# Side-chain swaps in a nanobody against an anti-sigma F factor antagonist

## The starting interface

The starting design is a 120-residue nanobody (VHH) that sits against helices and loops of the anti-sigma F factor antagonist from Acholeplasmataceae bacterium, using all three complementarity-determining regions (CDRs) and part of its framework. All structures and outcomes here are computational predictions, not assay results.

Target sequence: MTLKVEMFIKRHILYTRLMGELDQNSVENLRIRISELIDKYQIRHLVLNFEKLDFMDSSGVGFIIGRYKRIRQDNGEVILCSLNDNIRRIVMLSGLAKICVIKMDEDEVNKYLGVV

Starting design: QVQLVESGGGMVQPGGSLRLSCAASGFTSNIILMSWVRRAPGKGPEWVSTILAKNDRTSYADSVKGRFTISRDNAKNTLYLQMNSLKPEDTALYYCATLYYDSKKVRVHWGQGTQVTVSS

This is the structural model for those sequences.
């Protein structure tokens, strides 16, 4: 299994939709791509959409923590949305809910961030 | 048969220390993380600390950061929580939890808890 991503940018917000598996084999390339976009487009907020993510292990949790630290340097937020039951359990017990904003879906993220 | 047994709780004065243990058995190599969660009298569960299974990266709630240390000993299948500089606010029933994949489903297994009481 592999990771596929769909990315788009609105008003200095980077949206990344995750499909497949976020694990040891996929986190490094995703980190590099996101870092490049943050720098190029001066991204303030990172939105991660988990609707189609089938698997996440501890490497995926570490990736999210790393993105939080990067985004916080510019006083931004990492927003997690569309959590399925599996991912929700990981997010809640990993402590990610204490550092990331959690929203139901992208519509609720857009309302939160003031995006039409 | 998955089993988690907490121990090491007790009564201690403010400023004191305790070390909690959580002995685990019956788990496979599908563990994602292990955590400590506490429930104070009249309150809901509060996440305390987590250690990731793969790389031992740790995280802590702000209320315990710098005072508590989570660790594990894989040879003994045991999770630990070293609690220093204890405060009355730390009084709670402390549970260990293991999050793991059972096939494609994420499951949580909880211990029965160990009581920590911090008072003069």

Numbering runs sequentially along each chain, not by an antibody scheme. Target residues are labelled as such; all others are the binder's.

Ser35, Trp47 and Thr50 hydrogen-bond to the backbone of target Leu93, while Leu33 and Val108 rest against that residue. Ile32 of CDR1 meets target Asp57 and Ile90, and Leu52 of CDR2 meets target Val61. In CDR3, Tyr101 lies against target Phe55 and Met56, and Val106 against target Asn86, Arg89 and Ile90. Each mutant is compared with the parent sequence, meaning the best design at that point.

## The CDRs and the surface around target Leu93

Variant p.Leu33Ile/p.Tyr101His gives a large predicted affinity loss. In the parent sequence, Leu33 touches target Leu93 and Ser94, and Tyr101 hydrogen-bonds to the backbone of target Met56. The mutant cannot be placed reliably, so its contacts are unknown. Altered branching at 33 or a shorter ring at 101 could be responsible.

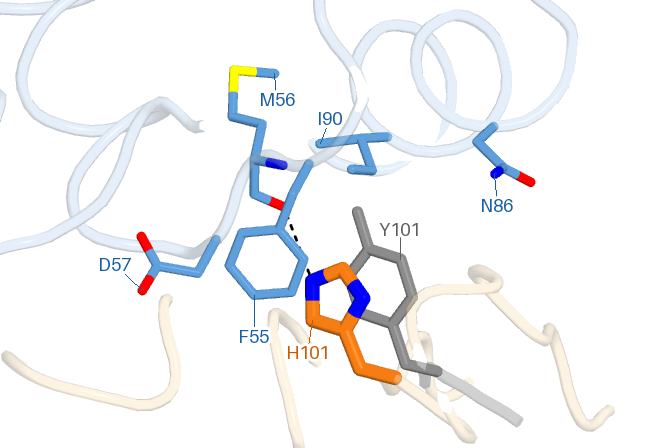
The p.Tyr101His swap near target Phe55 and Met56, with the old side chain gray, the new one orange and target residues blue. These views use one predicted model apiece and draw its polar contacts as dashes; a bond that most other predictions lack is treated as absent in the text.

The p.Leu99Val/p.Lys105Arg mutant is predicted to bind more strongly. Leu99 lies against target Arg89 and Ile90, whereas the smaller valine meets target Leu93. Lys105 only grazes the target, and arginine brings a like charge near target Arg89. That looks unhelpful, so better hydrophobic fit at 99 is plausible, though not isolated. Both swaps are carried forward.

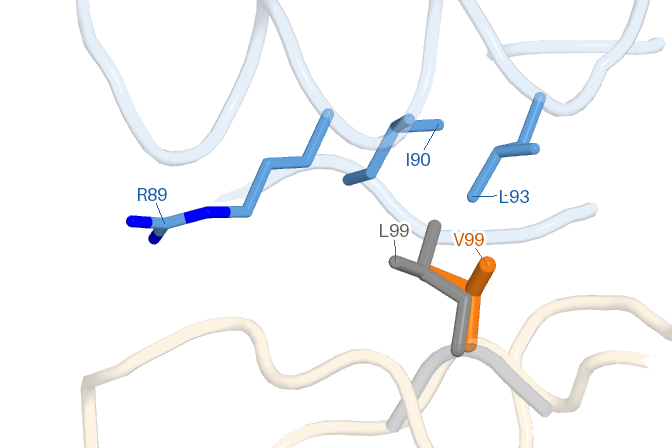
The p.Leu99Val swap beside target Arg89, Ile90 and Leu93.

In the modelled complex, p.Arg57Glu/p.Val108Ile is an affinity-enhancing change. Residue 57 of CDR2 gives up its hydrogen bond to the backbone of target Gly62 but stays against target Ile65. Ile108 keeps valine's contact with target Leu93 and also reaches target Arg89, while framework Trp110 loses touch with target Leu93. The extra packing at 108 or the charge reversal at 57 may help. Both swaps enter the parent sequence.

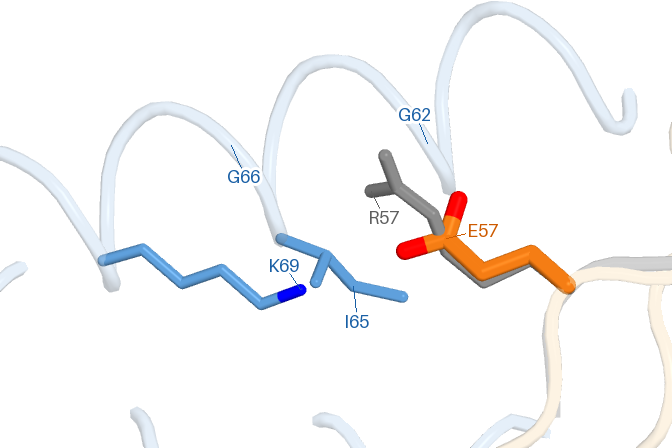
The p.Arg57Glu swap with target Gly62, Ile65 and Lys69.

After p.Thr50Phe/p.Leu52Phe, the binder is expected to show a large loss in affinity. Thr50 bonds to the backbone of target Leu93, and Leu52 rests on target Val61; the mutant has no dependable pose. Phenylalanine cannot supply threonine's hydrogen bond, and the rings probably crowd this part of CDR2.

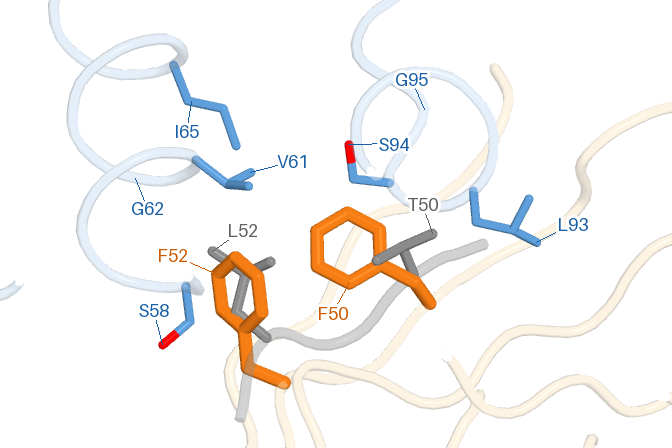
The p.Thr50Phe and p.Leu52Phe swaps near target Val61, Leu93 and Ser94.

Variant p.Tyr101Asp/p.Arg105Thr brings a steep fall in predicted affinity. Asp101 still touches target Phe55 but forfeits the bond to target Met56, and Thr105 leaves target Arg89 without finding a steady partner. Lys104 trades its backbone bond to target Asn86 for a salt bridge with target Glu21. Relieving the like-charge pairing apparently cannot offset the lost hydrogen bonds.

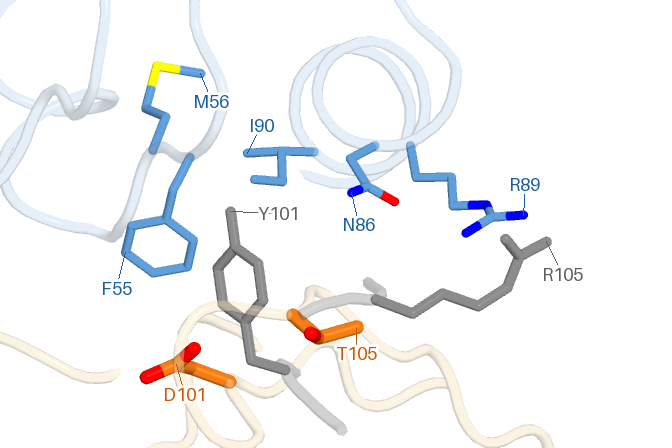
The p.Tyr101Asp and p.Arg105Thr swaps with target Phe55, Met56 and Arg89.

The p.Ile32Glu/p.Val106Tyr mutant is predicted to bind far less strongly. Both original residues touch target Ile90, and the Val106 backbone bonds to target Asn86 and Arg89. No trustworthy placement emerges for the mutant. Glutamate may be repelled by target Asp57, and tyrosine may be too bulky for valine's site.

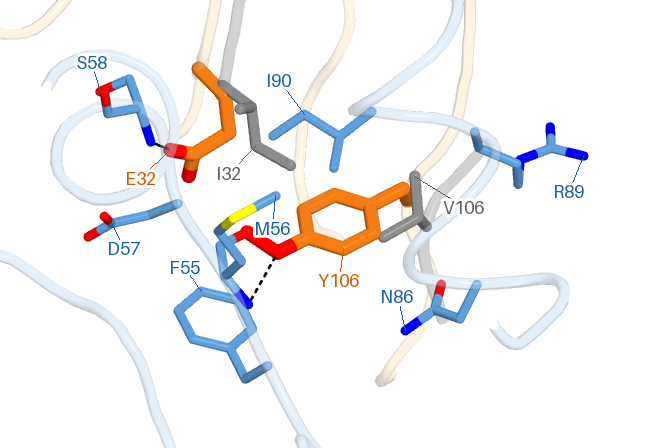
The p.Ile32Glu and p.Val106Tyr swaps among target Asp57, Asn86, Arg89 and Ile90.

For the computed complex, p.Leu33Thr/p.Val99Leu is a strongly affinity-reducing change. Leu33 and Val99 both lean on target Leu93, and the mutant's position is uncertain. Because the starting design docks with Leu99, suspicion falls partly on the smaller, polar Thr33, although the swaps are not separated.

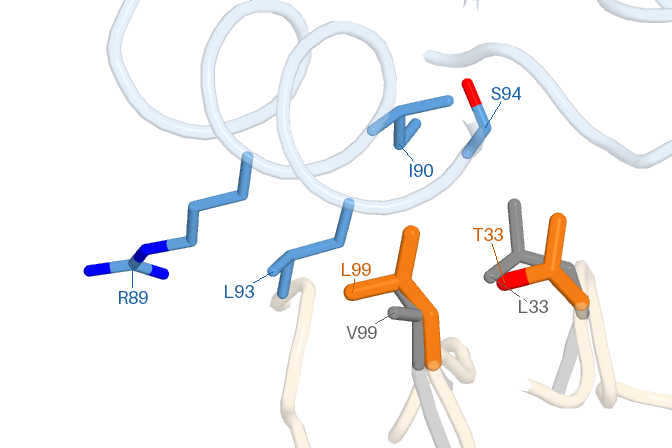
The p.Leu33Thr and p.Val99Leu swaps around target Ile90, Leu93 and Ser94.

After p.Ile32His/p.Leu52His, predicted affinity falls far below that of the parent sequence. Ile32 ordinarily meets target Asp57, Ser58 and Ile90, and Leu52 meets target Val61. The new contacts cannot be assigned with confidence, but polar, flat rings may be poor substitutes for these aliphatic side chains.

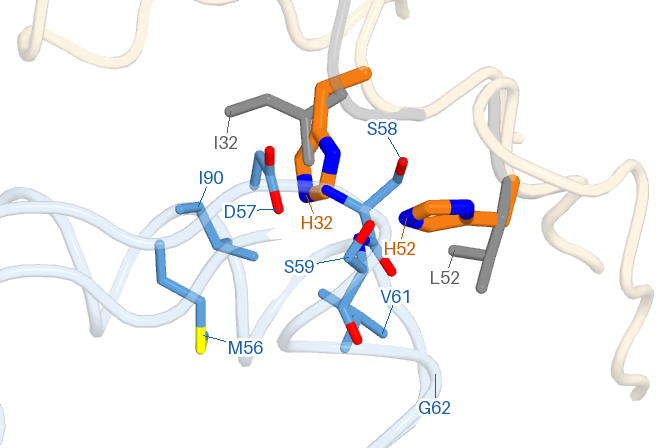
The p.Ile32His/p.Leu52His mutant laid onto the earlier design's pose, near target Asp57, Val61 and Ile90.

## CDR2 and CDR3 along target Phe55 to Ser58

Variant p.Lys54Ile/p.Tyr101Trp gives roughly unchanged predicted affinity and is not carried forward. Ile54 keeps lysine's backbone bond to target Ser58 and adds packing against target Ser58 and Ser59. Trp101 preserves tyrosine's contacts with target Phe55 and Met56 and extends to target Asn86 and Ile90. Its indole NH plausibly replaces the hydroxyl as a hydrogen-bond donor. Why the added contacts bring no gain is unclear.

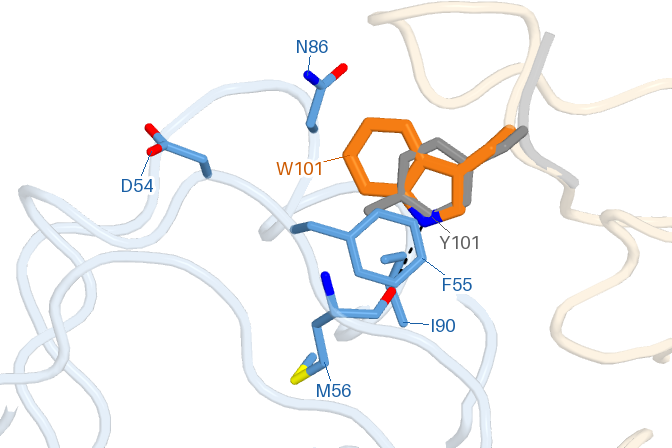
The p.Tyr101Trp swap with target Phe55, Met56, Asn86 and Ile90.

The p.Lys54Thr/p.Tyr101Phe mutant is expected to bind much less strongly. Thr54, like lysine, hydrogen-bonds to target Ser58. Phe101 stays against target Phe55 but has no hydroxyl for the backbone of target Met56, and Val99 parts from target Ile90. A ring alone may be insufficient at 101, though Thr54 could contribute.

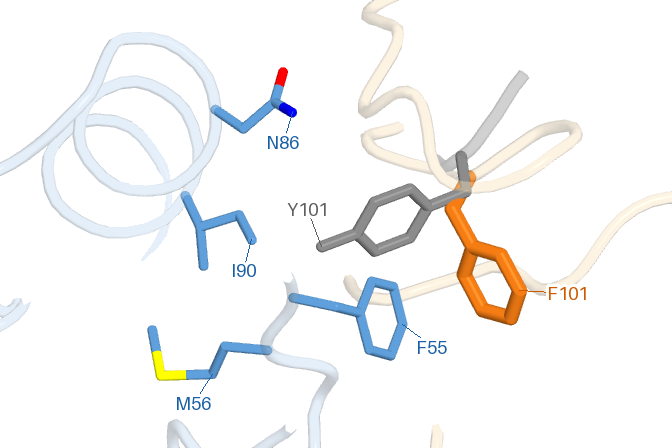
The p.Tyr101Phe swap beside target Phe55 and Met56.

In the modelled complex, p.Lys54Gly/p.Lys104Arg enhances affinity. Gly54 retains the bond to target Ser58, which needs only backbone. Arg104 keeps the backbone bond to target Asn86 and adds a salt bridge with target Glu21, while Trp110 returns to target Leu93. These contacts or glycine's conformational freedom could explain the gain. Both swaps join the parent sequence.

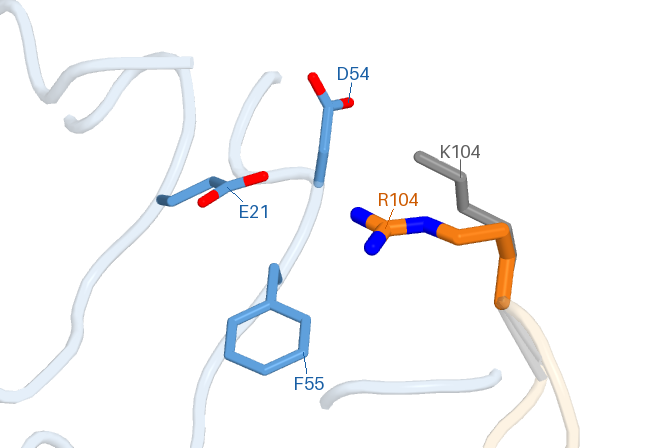
The p.Lys104Arg swap near target Glu21, Asp54 and Phe55.

## CDR3 and the target stretch from Asn86 to Gly95

After p.Arg104Phe/p.Ile108Gln, the binder is predicted to lose affinity. Phe104 keeps the backbone bond to target Asn86 but cannot pair with target Glu21. Gln108 still touches target Leu93 and exchanges packing against target Arg89 for a hydrogen bond to its backbone. Either the missing charge or the reduced hydrophobic contact may matter.

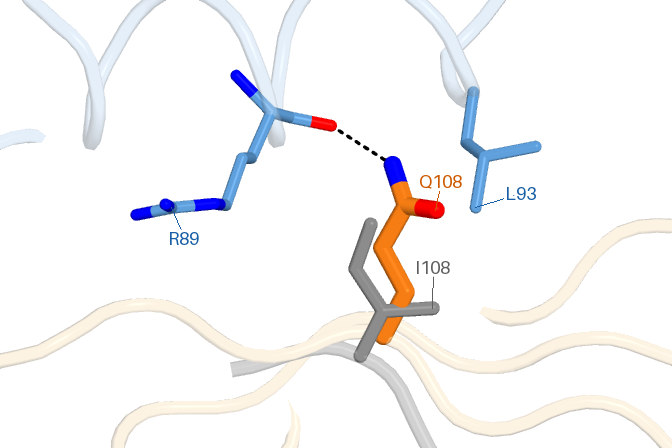
The p.Ile108Gln swap beside target Arg89 and Leu93.

Variant p.Ile32Phe/p.Val106Asn produces a large predicted affinity loss. Phe32 keeps isoleucine's partners and adds target Met56. Asn106 leaves target Asn86 and Arg89 and bonds to the backbone of target Met56, while Tyr101 loses its own bond there and Arg104 loses its bond to target Asn86. The pattern suggests that CDR3 shifts to a less favorable position.

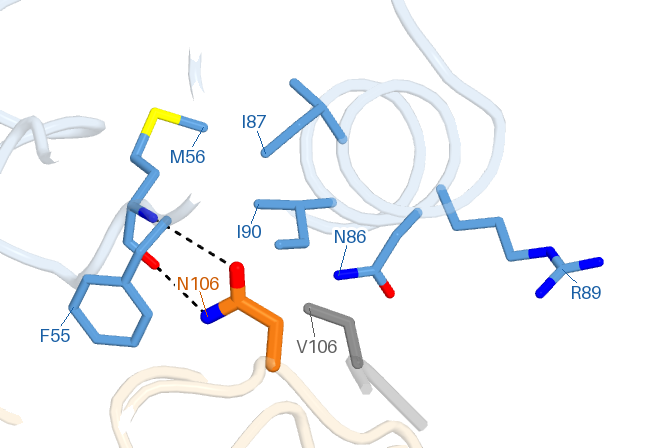
The p.Val106Asn swap among target Phe55, Met56, Asn86 and Ile90.

The p.Val99Leu/p.Tyr101Phe mutant is computed to bind far less strongly. Leu99 adds target Arg89 to valine's partners, and Phe101 touches target Phe55 and Met56 without tyrosine's hydrogen bond. Broader packing seems not to replace that bond, although leucine may also fit less well.

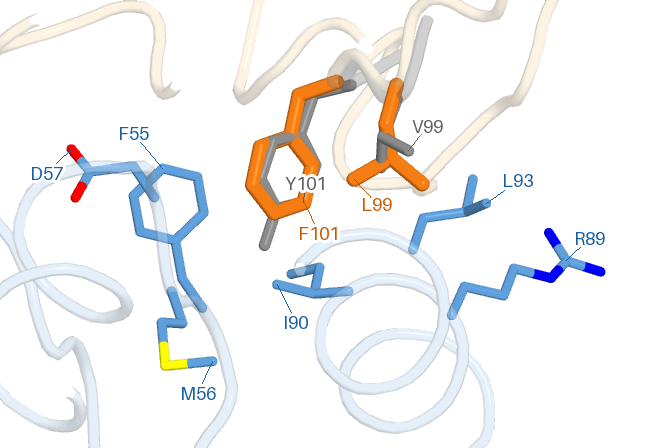
The p.Val99Leu and p.Tyr101Phe swaps with target Phe55, Met56, Ile90 and Leu93.

For the predicted complex, p.Ser35Arg/p.Gly54Ala is a sharply affinity-reducing change. Arg35 and Ala54 keep their predecessors' hydrogen bonds to target Leu93 and Ser58, respectively, and add packing there. However, Trp47 and Thr50 lose their bonds to the backbone of target Leu93. The long arginine may disrupt a network that serine leaves room for.

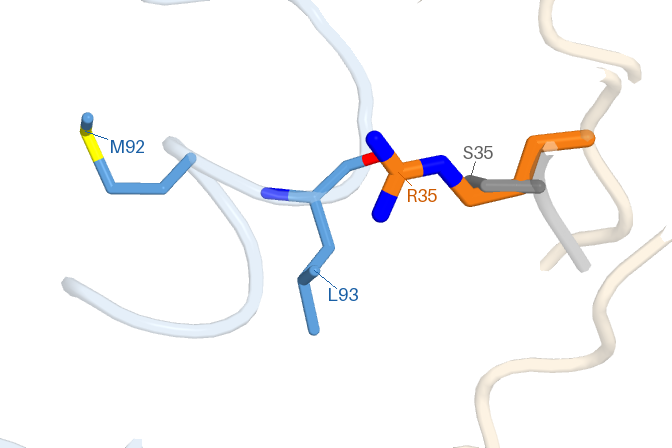
The p.Ser35Arg swap beside target Met92 and Leu93.

After p.Tyr101Lys/p.Arg105Lys, the binder is expected to show lower affinity than the parent sequence. Lys101 touches target Phe55 without bonding to target Met56. Lys105 moves away from target Arg89 and merely brushes target Asn86. Val99 loses contact with target Ile90, and Val106 with target Arg89, so looser CDR3 packing may add to the cost of the missing bond.

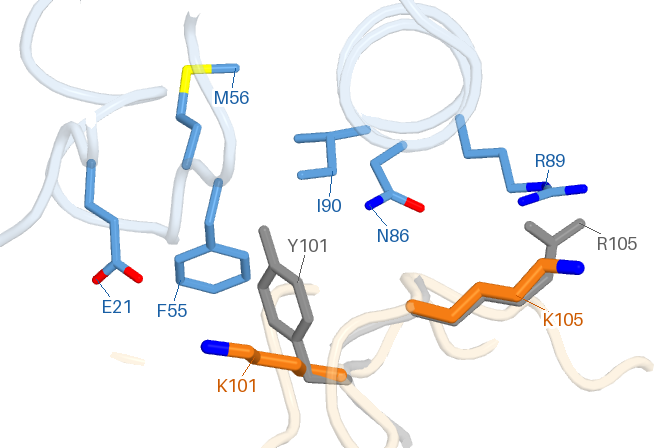
The p.Tyr101Lys and p.Arg105Lys swaps near target Phe55, Met56, Asn86 and Arg89.

Variant p.Arg104Lys/p.Arg105Ser gives approximate parity in predicted affinity and is not adopted. Lys104 holds the backbone bond to target Asn86 but lacks the salt bridge to target Glu21. Ser105 scarcely reaches the target and removes the like charge near target Arg89. These effects may cancel, or both may be minor.

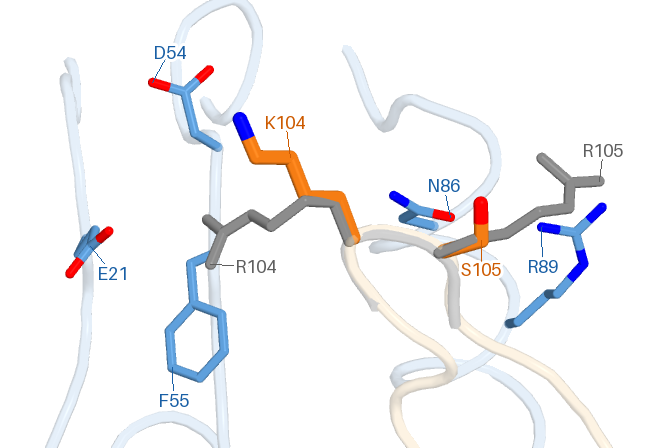
The p.Arg104Lys and p.Arg105Ser swaps with target Glu21, Asn86 and Arg89.

The p.Thr50Gln/p.Tyr101Gly mutant is predicted to bind much more weakly. Gln50 bonds to the backbone of target Gly95 instead of target Leu93, with which Leu33 also loses its packing and Trp47 its hydrogen bond. Gly101 hardly meets target Phe55 and makes no bond to target Met56. Disturbing both regions probably accounts for the loss.

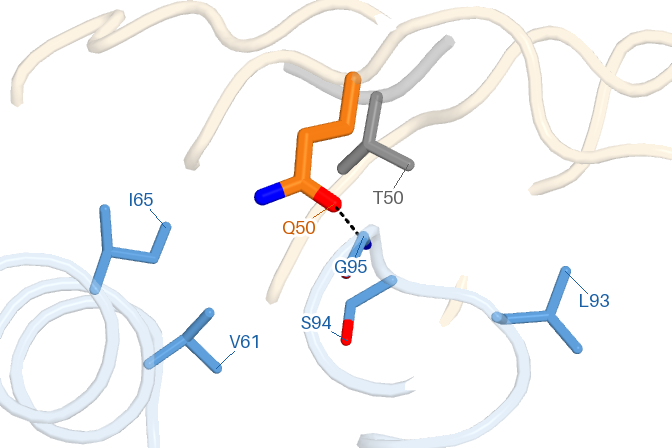
The p.Thr50Gln swap near target Leu93, Ser94 and Gly95.

## The interface as a whole

The best design carries p.Lys54Gly, p.Arg57Glu, p.Leu99Val, p.Lys104Arg, p.Lys105Arg and p.Val108Ile. Its predicted binding is far better than that of the starting design, and its interface is modelled with confidence.

Final design: QVQLVESGGGMVQPGGSLRLSCAASGFTSNIILMSWVRRAPGKGPEWVSTILAGNDETSYADSVKGRFTISRDNAKNTLYLQMNSLKPEDTALYYCATVYYDSRRVRIHWGQGTQVTVSS

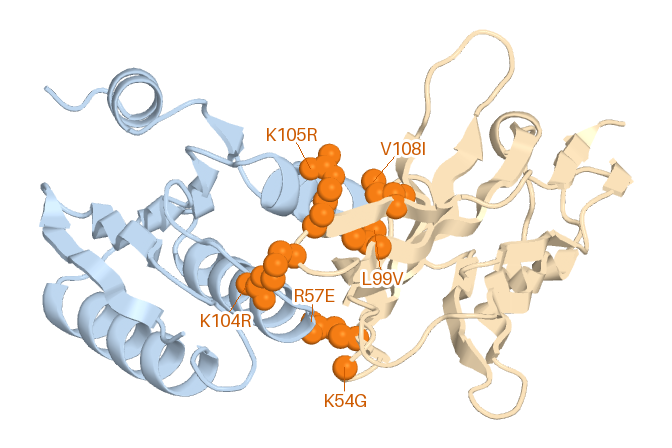
The whole final complex, with the target pale blue, the binder pale orange and side chains that differ from the start as orange spheres.

Because the swaps come in pairs, preferences at single positions are inferences. The predictions favor aliphatic side chains around target Ile90 and Leu93, supplied by Ile32, Leu33, Val99, Val106 and Ile108, with Leu52 against target Val61. They also favor small hydroxyl-bearing residues at 35 and 50, which join Trp47 in bonding to the backbone of target Leu93.

At 101, the preference is for an aromatic residue that touches target Phe55 and can reach the backbone of target Met56 with a hydrogen-bond donor: tyrosine, or apparently tryptophan. Gly54, Glu57 and Arg104 accompany predicted gains, although 54, 104 and 105 admit some alternatives. The predictions argue against bulky replacements at 35 and 50, polar or aromatic replacements at the aliphatic positions, and extra contacts gained at the expense of hydrogen bonds to the target's backbone.